The starting design was an antibody Fv modelled against an Imm33-like domain-containing protein from Burkholderia, where it lay across a set of strands and their adjoining loops.

Target: MVAIAFETLGKYPLHGERVVLSKGEKISWYFFCGGTAEQSRQFKPVHVAHLADVLPEVVRFLKMPPGSGFMIDSAGHEEIWVERDGGIEVMKIER

Starting design: VH: QVQLVQSGAEVKKPGSSVKVSCKASGGTLTGYTVHWVRQAPGQGLEWIGRINTDSGKANYNQKFKGRATITADKSTSTAYMELSSLRSEDTAVYYCARGGRLFPLLLKYWGQGTLVTVSS VL: QIQLTQSPSSLSASVGDRVTITCSASSSSFLFYWYQQKPGKAPKAWIYYVSNLQSGVPSRFSGSGSGTDYTLTISSLQPEDFATYYCQQLSTNSWTFGGGTKVEIK

This is the structural model for those sequences.
């Protein structure tokens, strides 16, 4: 299961963030578009088997560990990182 | 919604230590990374370090050379930053800050700041 | 550790002016943010990932840049934009702020 803010789809940039799970949490991946106000987003659970039908461009990121994040801009440029206890690992920055 | 409330201003002598507290109100620090940033009078922002409140692991700016100790108490939702061997250059406002659940690296929530004055 | 050099350190401009602040890095491959700080207050997150405005930030603000050179632009300066602006980079074990740019209204 992943979480998608469907109301934001079609806007840029496209974000994905894999949060470190707290006790009792079951959803790690969050996908959303546009601005950053947390309280303005309504996330809905989606089975991973349906993700390719809704957001094919994010499927390749699913294997990245908790603490991972990415952004894809309107030109298709990618920024990819992993945040861990010890800091940030930058995987890719395109600007 | 979440507010970070810090301990009050302190006046310290050179060579002593200070411990600043940061407590969440209207939310929690548990499960989040808490950062400490300072600002000397008339100067810019300087990152001191961070703590993962779940693992208890902390990371520090090398400049502080083991003088800073960042800890957290899950039971009280409180983070602490202790700075030892104080010098006059350590006079600054000390902030705690936390990211959101999403964008945890963007420091969205800040405490009110704690003025620490180091004078002989 | 990546060094950030902001320019100018301060500026004074009239309401309605276009203002540009620069931030130059000693290397590349980092996450990049801008913060706004008003006197006596904690900083506010302003622009994330180079060019994306935080919620509530007026559209007259924009960010751009690539490689080592980044800018924050205010297209038409307003009195409430009086503040100090800080760039920030995040890379492996390196969290660095620029020195700040103080914007004053004439």
């Amino acid at each position: 299961m992943v979480a998608i803010a469907f109301e934001t789809l079609g806007k840029y940039p496209l974000h994905g963030e894999r949060v470190v799970l707290s006790k009792g949490e079951k959803i790690s991946w969050y996908f959303f578009c546009g601005g950053t106000a947390e309280q303005s987003r309504q996330f809905k659970p989606v089975h991973v088997a349906h993700l390719a039908d809704v957001l094919p461009e994010v499927v390749r990121f699913l294997k990245m560990p908790p603490g991972s994040g990415f952004m894809i801009d309107s030109a298709g440029h990618e920024e990819i990182w992993v945040e861990r206890d010890g800091g940030i690992e930058v995987m890719k920055i395109e600007r | 919604q979440v507010q970070l409330v810090q301990s009050g201003a302190e006046v310290k002598k050179p060579g002593s230590s200070v411990k600043v507290s940061c407590k969440a109100s209207g939310g929690t620090l548990t499960g989040y990374t808490v950062h400490w940033v300072r600002q000397a009078p008339g100067q810019g922002l300087e990152w001191i370090g961070r703590i993962n409140t779940d693992s208890g692991k902390a990371n520090y700016n090398q400049k502080f050379k083991g003088r800073a100790t960042i800890t957290a108490d899950k039971s009280t939702s409180t983070a602490y930053m202790e700075l030892s061997s104080l010098r006059s250059e350590d006079t600054a406002v000390y902030y705690c800050a936390r990211g959101g659940r999403l964008f945890p690296l963007l420091l969205k929530y800040w405490g009110q700041g704690t003025l620490v004055t180091v004078s002989s | 550790q990546i060094q950030l050099t902001q320019s100018p350190s301060s500026l004074s401009a009239s309401v309605g002016d276009r203002v540009t602040i620069t931030c130059s890095a000693s290397s590349s491959s980092f996450l990049f943010y801008w913060y706004q700080q008003k006197p006596g207050k904690a900083p506010k997150a302003w622009i994330y990932y180079v060019s994306n405005l935080q919620s509530g930030v007026p559209s007259r603000f924009s960010g751009s840049g690539s490689g080592t050179d980044y800018t924050l632009t205010i297209s038409s300066l307003q009195p409430e934009d009086f503040a100090t602006y800080y760039c920030q980079q995040l890379s492996t074990n390196s969290w660095t702020f620029g020195g700040g740019t103080k914007v004053e209204i004439k």

Residues are numbered sequentially along each chain. Binder residues carry a VH or VL label, and unlabelled ones belong to the target. In CDR-H3, VH L102 and VH F103 met an aromatic patch around F32, while VH R101 formed a salt bridge with E25. VH L105, VL L31 and VL L90 gathered around I88. All structures and effects on binding described here were computed predictions, presumably reasonable guesses but not measurements.

Round 1 tried VH G100→R / VL S29→L. The glycine had no stable target contact, and the serine only grazed V90 and I93. Given these substitutions, the binder was predicted to bind far worse. It could not be placed reliably on the target, leaving no contacts to explain the loss.

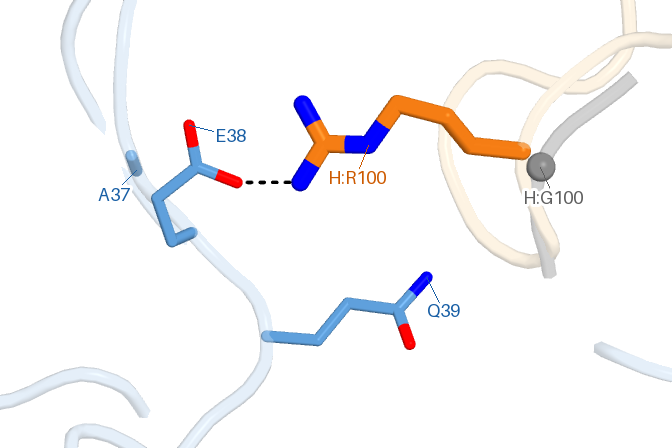
VH G100→R near A37, E38 and Q39, with the old side chain gray, the new one orange and target residues blue. Each close-up shows one of several predicted models, with close polar atoms joined by dashes; only those that persist from model to model count as bonds in the text.

Round 2 made VL N93→Y in CDR-L3, where the asparagine lightly touched G87 and I88. Against the starting design, the variant lost on predicted affinity. Its position was uncertain, though one plausible explanation was too little room for an aromatic ring.

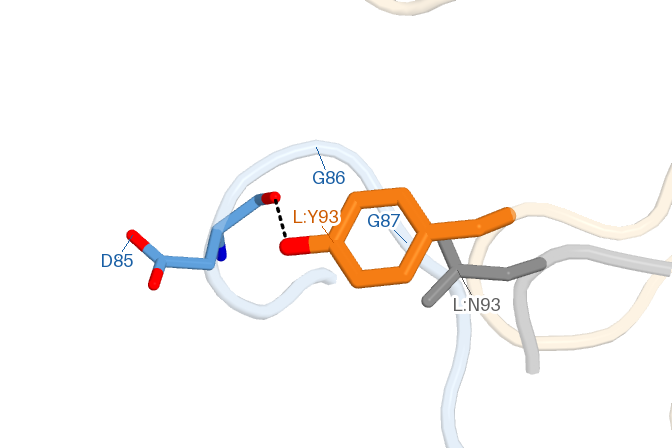
VL N93→Y beside D85, G86 and G87.

Round 3 combined VH G100→T / VH F103→L. Unlike the glycine, the phenylalanine engaged the target, resting on H15, F32 and T36 with a backbone hydrogen bond to E17. This variant was predicted to be much the stronger binder and became the best design so far. Neither new residue held a steady contact, but CDR-H2 gained several: VH R50 met I88, VH N52 hydrogen-bonded to E83, and VH D54 reached V20. VL Y48 and VL Y49 gave up some of theirs. Threonine restricts a backbone more than glycine does and may have reshaped CDR-H3, although this round alone could not assign credit.

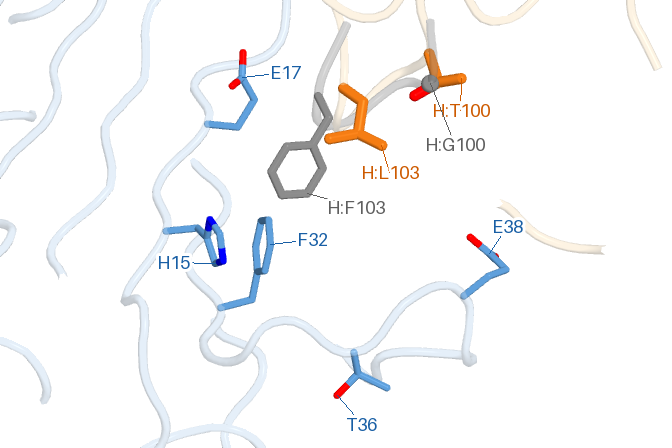
VH G100→T / VH F103→L with H15, E17, F32 and T36.

Round 4 introduced VH P104→Y / VL T92→K. The proline lay against E17, while the threonine touched E89 and hydrogen-bonded to the V90 backbone. Versus the best design so far, the pair was predicted to bind far worse. The tyrosine hydrogen-bonded to E83 and the G67 backbone, and the lysine's backbone paired with that of I88. However, the CDR-H2 contacts gained in round 3 disappeared, suggesting that the new bonds displaced more useful interactions.

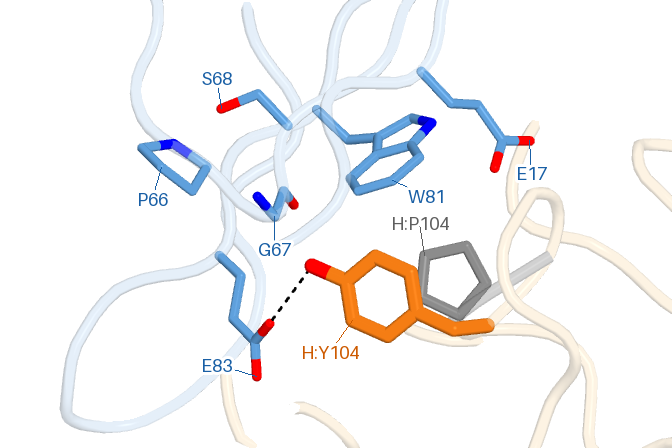
VH P104→Y among E17, G67, W81 and E83.

Round 5 tested VH L105→Y / VL Y48→W. The leucine sat against W81 and I88, and the framework tyrosine hydrogen-bonded to the T36 backbone. With both changes, the binder was expected to bind worse. The pose moved: VH Y105 touched I88 and hydrogen-bonded to E83, while VL W48 met H15, F32 and A37. VH R50 and VH N52 lost their bonds to E83, which may have outweighed the added aromatic packing.

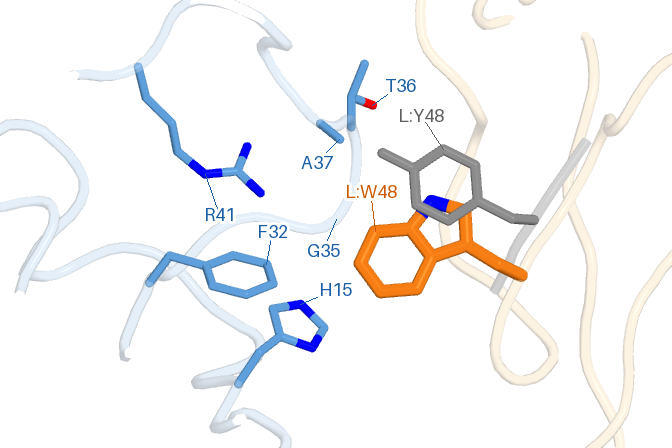
VL Y48→W with H15, F32, T36 and A37.

Round 6 paired VL L53→F / VL L90→Y. The first leucine had no lasting contact, and the second rested on V90. Against the best design so far, the variant lost heavily on computed affinity. No dependable pose emerged. Crowding near V90 was a possible cause, but the two effects could not be separated.

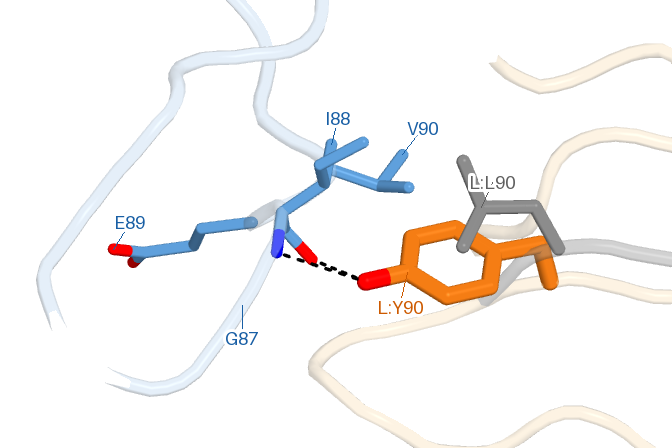
VL L90→Y alongside G87, I88, E89 and V90.

Round 7 made VH T33→A at a CDR-H1 position without steady target contact. The variant was modelled as the stronger binder, and the alanine was carried forward. It made no steady contact either. Elsewhere, VH K57 gained a salt bridge with D85 and VL Y48 met H15, while some packing on V20 and G86 was lost. The benefit therefore seemed indirect, perhaps because a smaller side chain let neighboring loops settle differently.

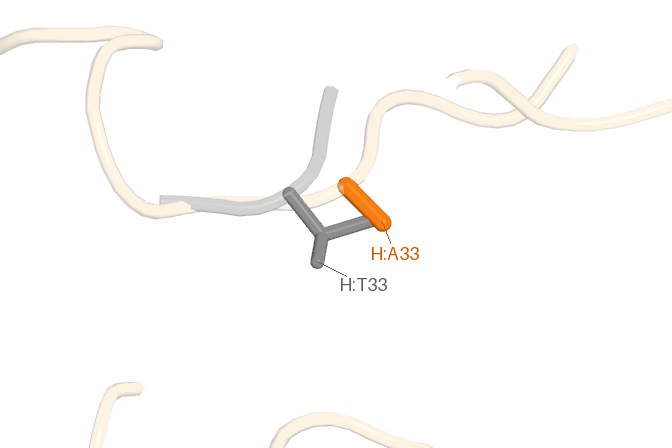
VH T33→A, with no target residue near enough to draw.

Round 8 changed CDR-H2 with VH N52→K / VH N59→Y. VH N52 touched and hydrogen-bonded to E83, and VH N59 lay against G87. Versus the best design so far, predicted binding was far worse. The lysine only brushed E83, the tyrosine covered D85 and G86, and VH K57 lost its salt bridge with D85, possibly displaced by the ring. Placing a positive charge near a glutamate had not been enough to make a salt bridge.

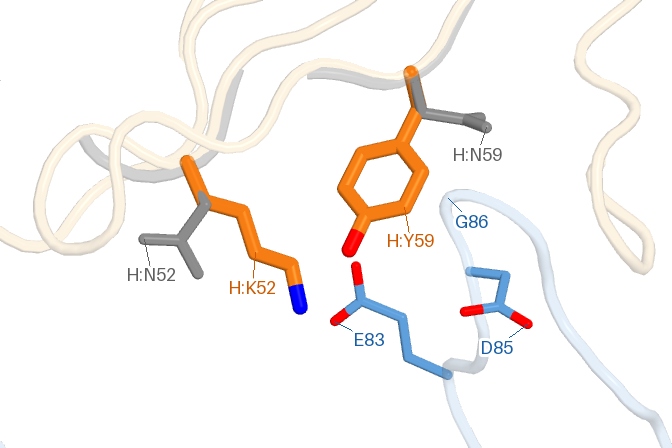
VH N52→K / VH N59→Y near E83, D85 and G86, with the old binder overlaid on the new pose.

Round 9 made VH R101→E, replacing the arginine that leaned on V19 and paired with E25. Given this substitution, the binder was expected to bind far worse. Its placement was unresolved, but the likely reason was electrostatic: a negative side chain would lose the salt bridge and repel E25.

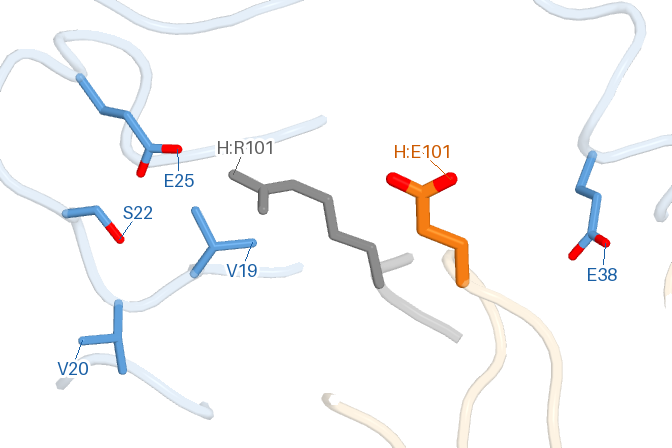
VH R101→E near V19, V20, S22 and E25.

Round 10 tried VH N52→P / VH L102→V. The asparagine bonded to E83, and the leucine nestled among Y30, F32 and F43. The variant roughly tied the best design so far on predicted affinity and was not kept. Valine reached the same aromatic residues, while proline lay against E83 and G86. Gains at V20 and G86 may have offset lost VL contacts, and the asparagine's hydrogen bond appeared dispensable in this combination.

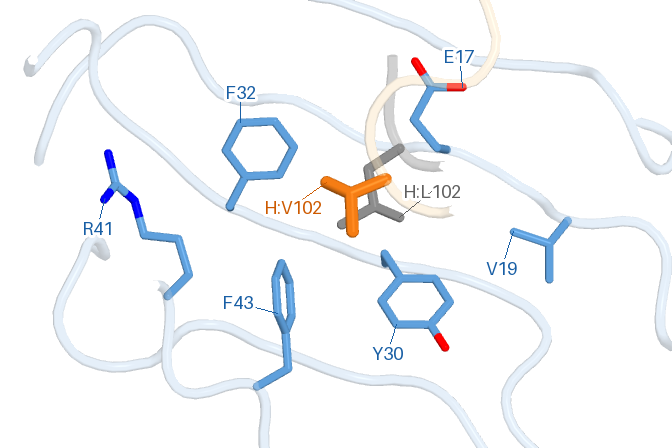
VH L102→V with Y30, F32 and F43.

Round 11 introduced VH L102→H / VL L90→K, replacing the leucines on that aromatic patch and on V90, respectively. This variant was predicted to be much the weaker binder. It had no trustworthy pose. Burying polar or charged groups against nonpolar surfaces is costly, so either substitution could have been responsible.

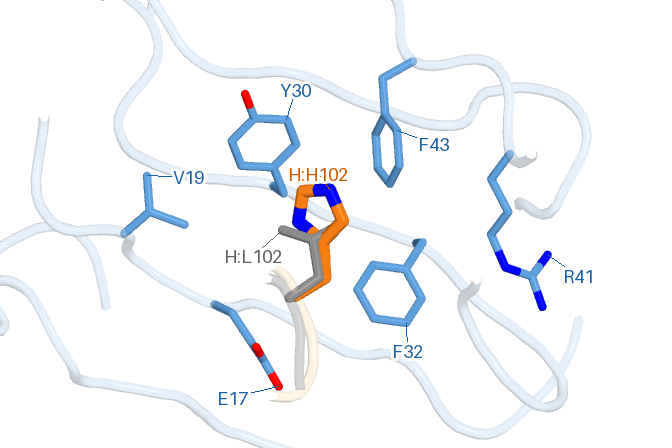
VH L102→H with Y30, F32 and F43.

Round 12 made VH L103→F, exchanging a leucine without stable contacts for the starting residue. Versus the best design so far, it was predicted to bind better and was carried forward. The ring settled against F32, T36 and R41, and VH R50 gained a hydrogen bond to the G87 backbone. Phenylalanine probably filled space that leucine could not. This also suggested that the gain in round 3 had come from VH G100→T.

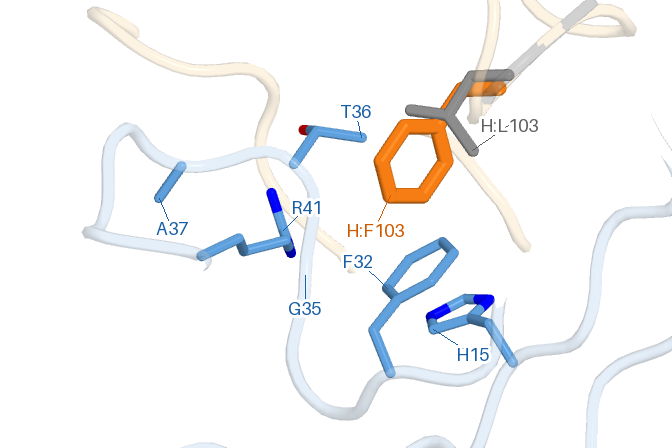
VH L103→F among H15, F32, T36 and R41.

Round 13 tested VH L105→Y alone, with the leucine still resting on W81 and I88. Given tyrosine there, the binder was expected to bind far worse. The ring kept both contacts and hydrogen-bonded to E83, but VH N52 lost its bond to E83 and VH R50 let go of G87 and I88. As in rounds 4 and 5, a CDR-H3 tyrosine reaching E83 seemed to compete with CDR-H2.

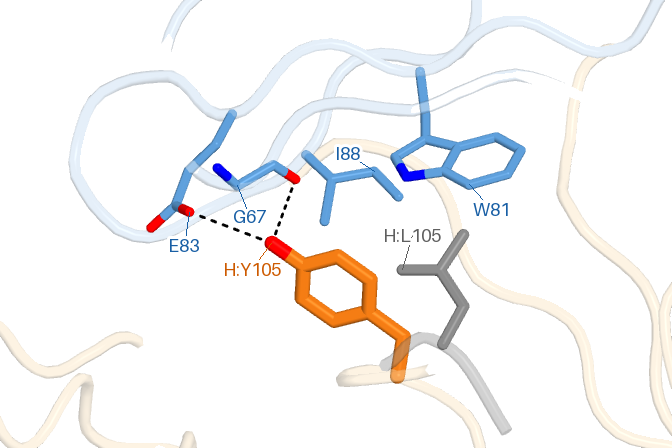
VH L105→Y with G67, W81, E83 and I88.

Round 14 combined VH N52→H / VL S91→I. The asparagine hydrogen-bonded to E83, and the serine skimmed I88 and V90. Against the best design so far, the variant lost on modelled affinity. Histidine touched E83 without the bond, and isoleucine scarcely reached V90. CDR-L1 contacts rearranged, and VH F103 lost R41. Since the proline variant had tied in round 10, the missing bond alone was an unconvincing explanation.

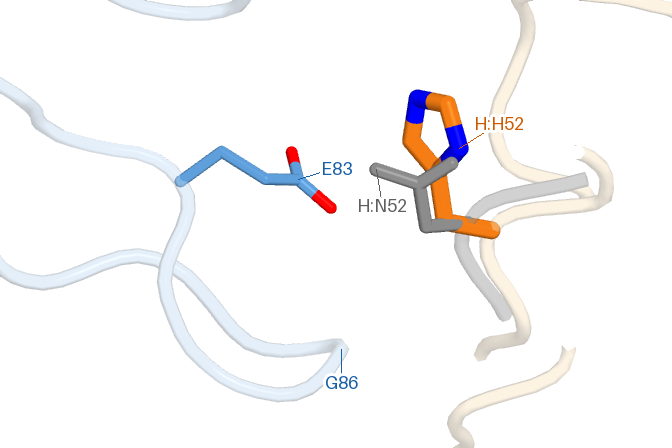
VH N52→H beside E83 and G86.

Round 15 made VL L90→A, shortening the side chain that rested on V90. The variant was predicted to be by far the weaker binder. Alanine hardly reached V90, and despite new bonds from VL T92 to I88, CDR-H2 lost contacts with D85 and G87. The leucine's bulk probably helped seat the wider interface.

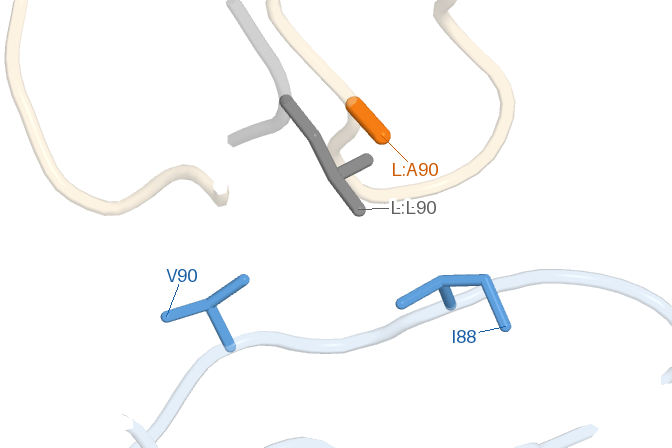
VL L90→A next to I88 and V90.

The best design overall came from round 12: VH: QVQLVQSGAEVKKPGSSVKVSCKASGGTLTGYAVHWVRQAPGQGLEWIGRINTDSGKANYNQKFKGRATITADKSTSTAYMELSSLRSEDTAVYYCARGTRLFPLLLKYWGQGTLVTVSS VL: QIQLTQSPSSLSASVGDRVTITCSASSSSFLFYWYQQKPGKAPKAWIYYVSNLQSGVPSRFSGSGSGTDYTLTISSLQPEDFATYYCQQLSTNSWTFGGGTKVEIK

It was predicted to bind far better than the start, with a confidently modelled interface. With VH F103 restored, it differed only by VH T33→A / VH G100→T, neither of which steadily touched the target.

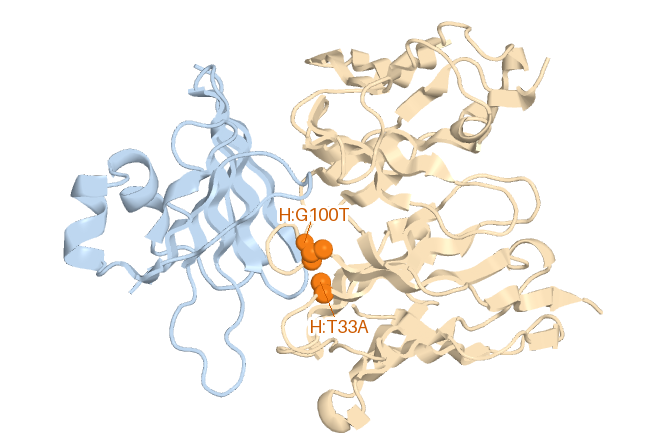
The final complex, with the target pale blue, the binder pale orange and the side chains of VH T33→A / VH G100→T as orange spheres.

The predictions favored nonpolar side chains on two target surfaces. Around Y30, F32 and F43, they favored an aliphatic residue at VH 102, with phenylalanine beside it at VH 103. Around W81, I88 and V90, leucines at VH 105, VL 31 and VL 90 supplied the packing. Acidic target residues were met by complementary partners: E25 by VH R101, E83 by VH R50 and VH N52, and D85 by VH K57. VL T92 and VL N93 hydrogen-bonded to the target backbone at V90 and I88, while alanine at VH 33 and threonine at VH 100 appeared to help indirectly.

The predictions disfavored a negative charge at VH 101, tyrosine at VH 105 or VL 93, and alanine at VL 90. Paired substitutions also cautioned, less conclusively, against histidine at VH 102 and tyrosine or lysine at VL 90. Above all, they favored keeping CDR-H2 seated along E83 to I88 over adding a new contact at its expense.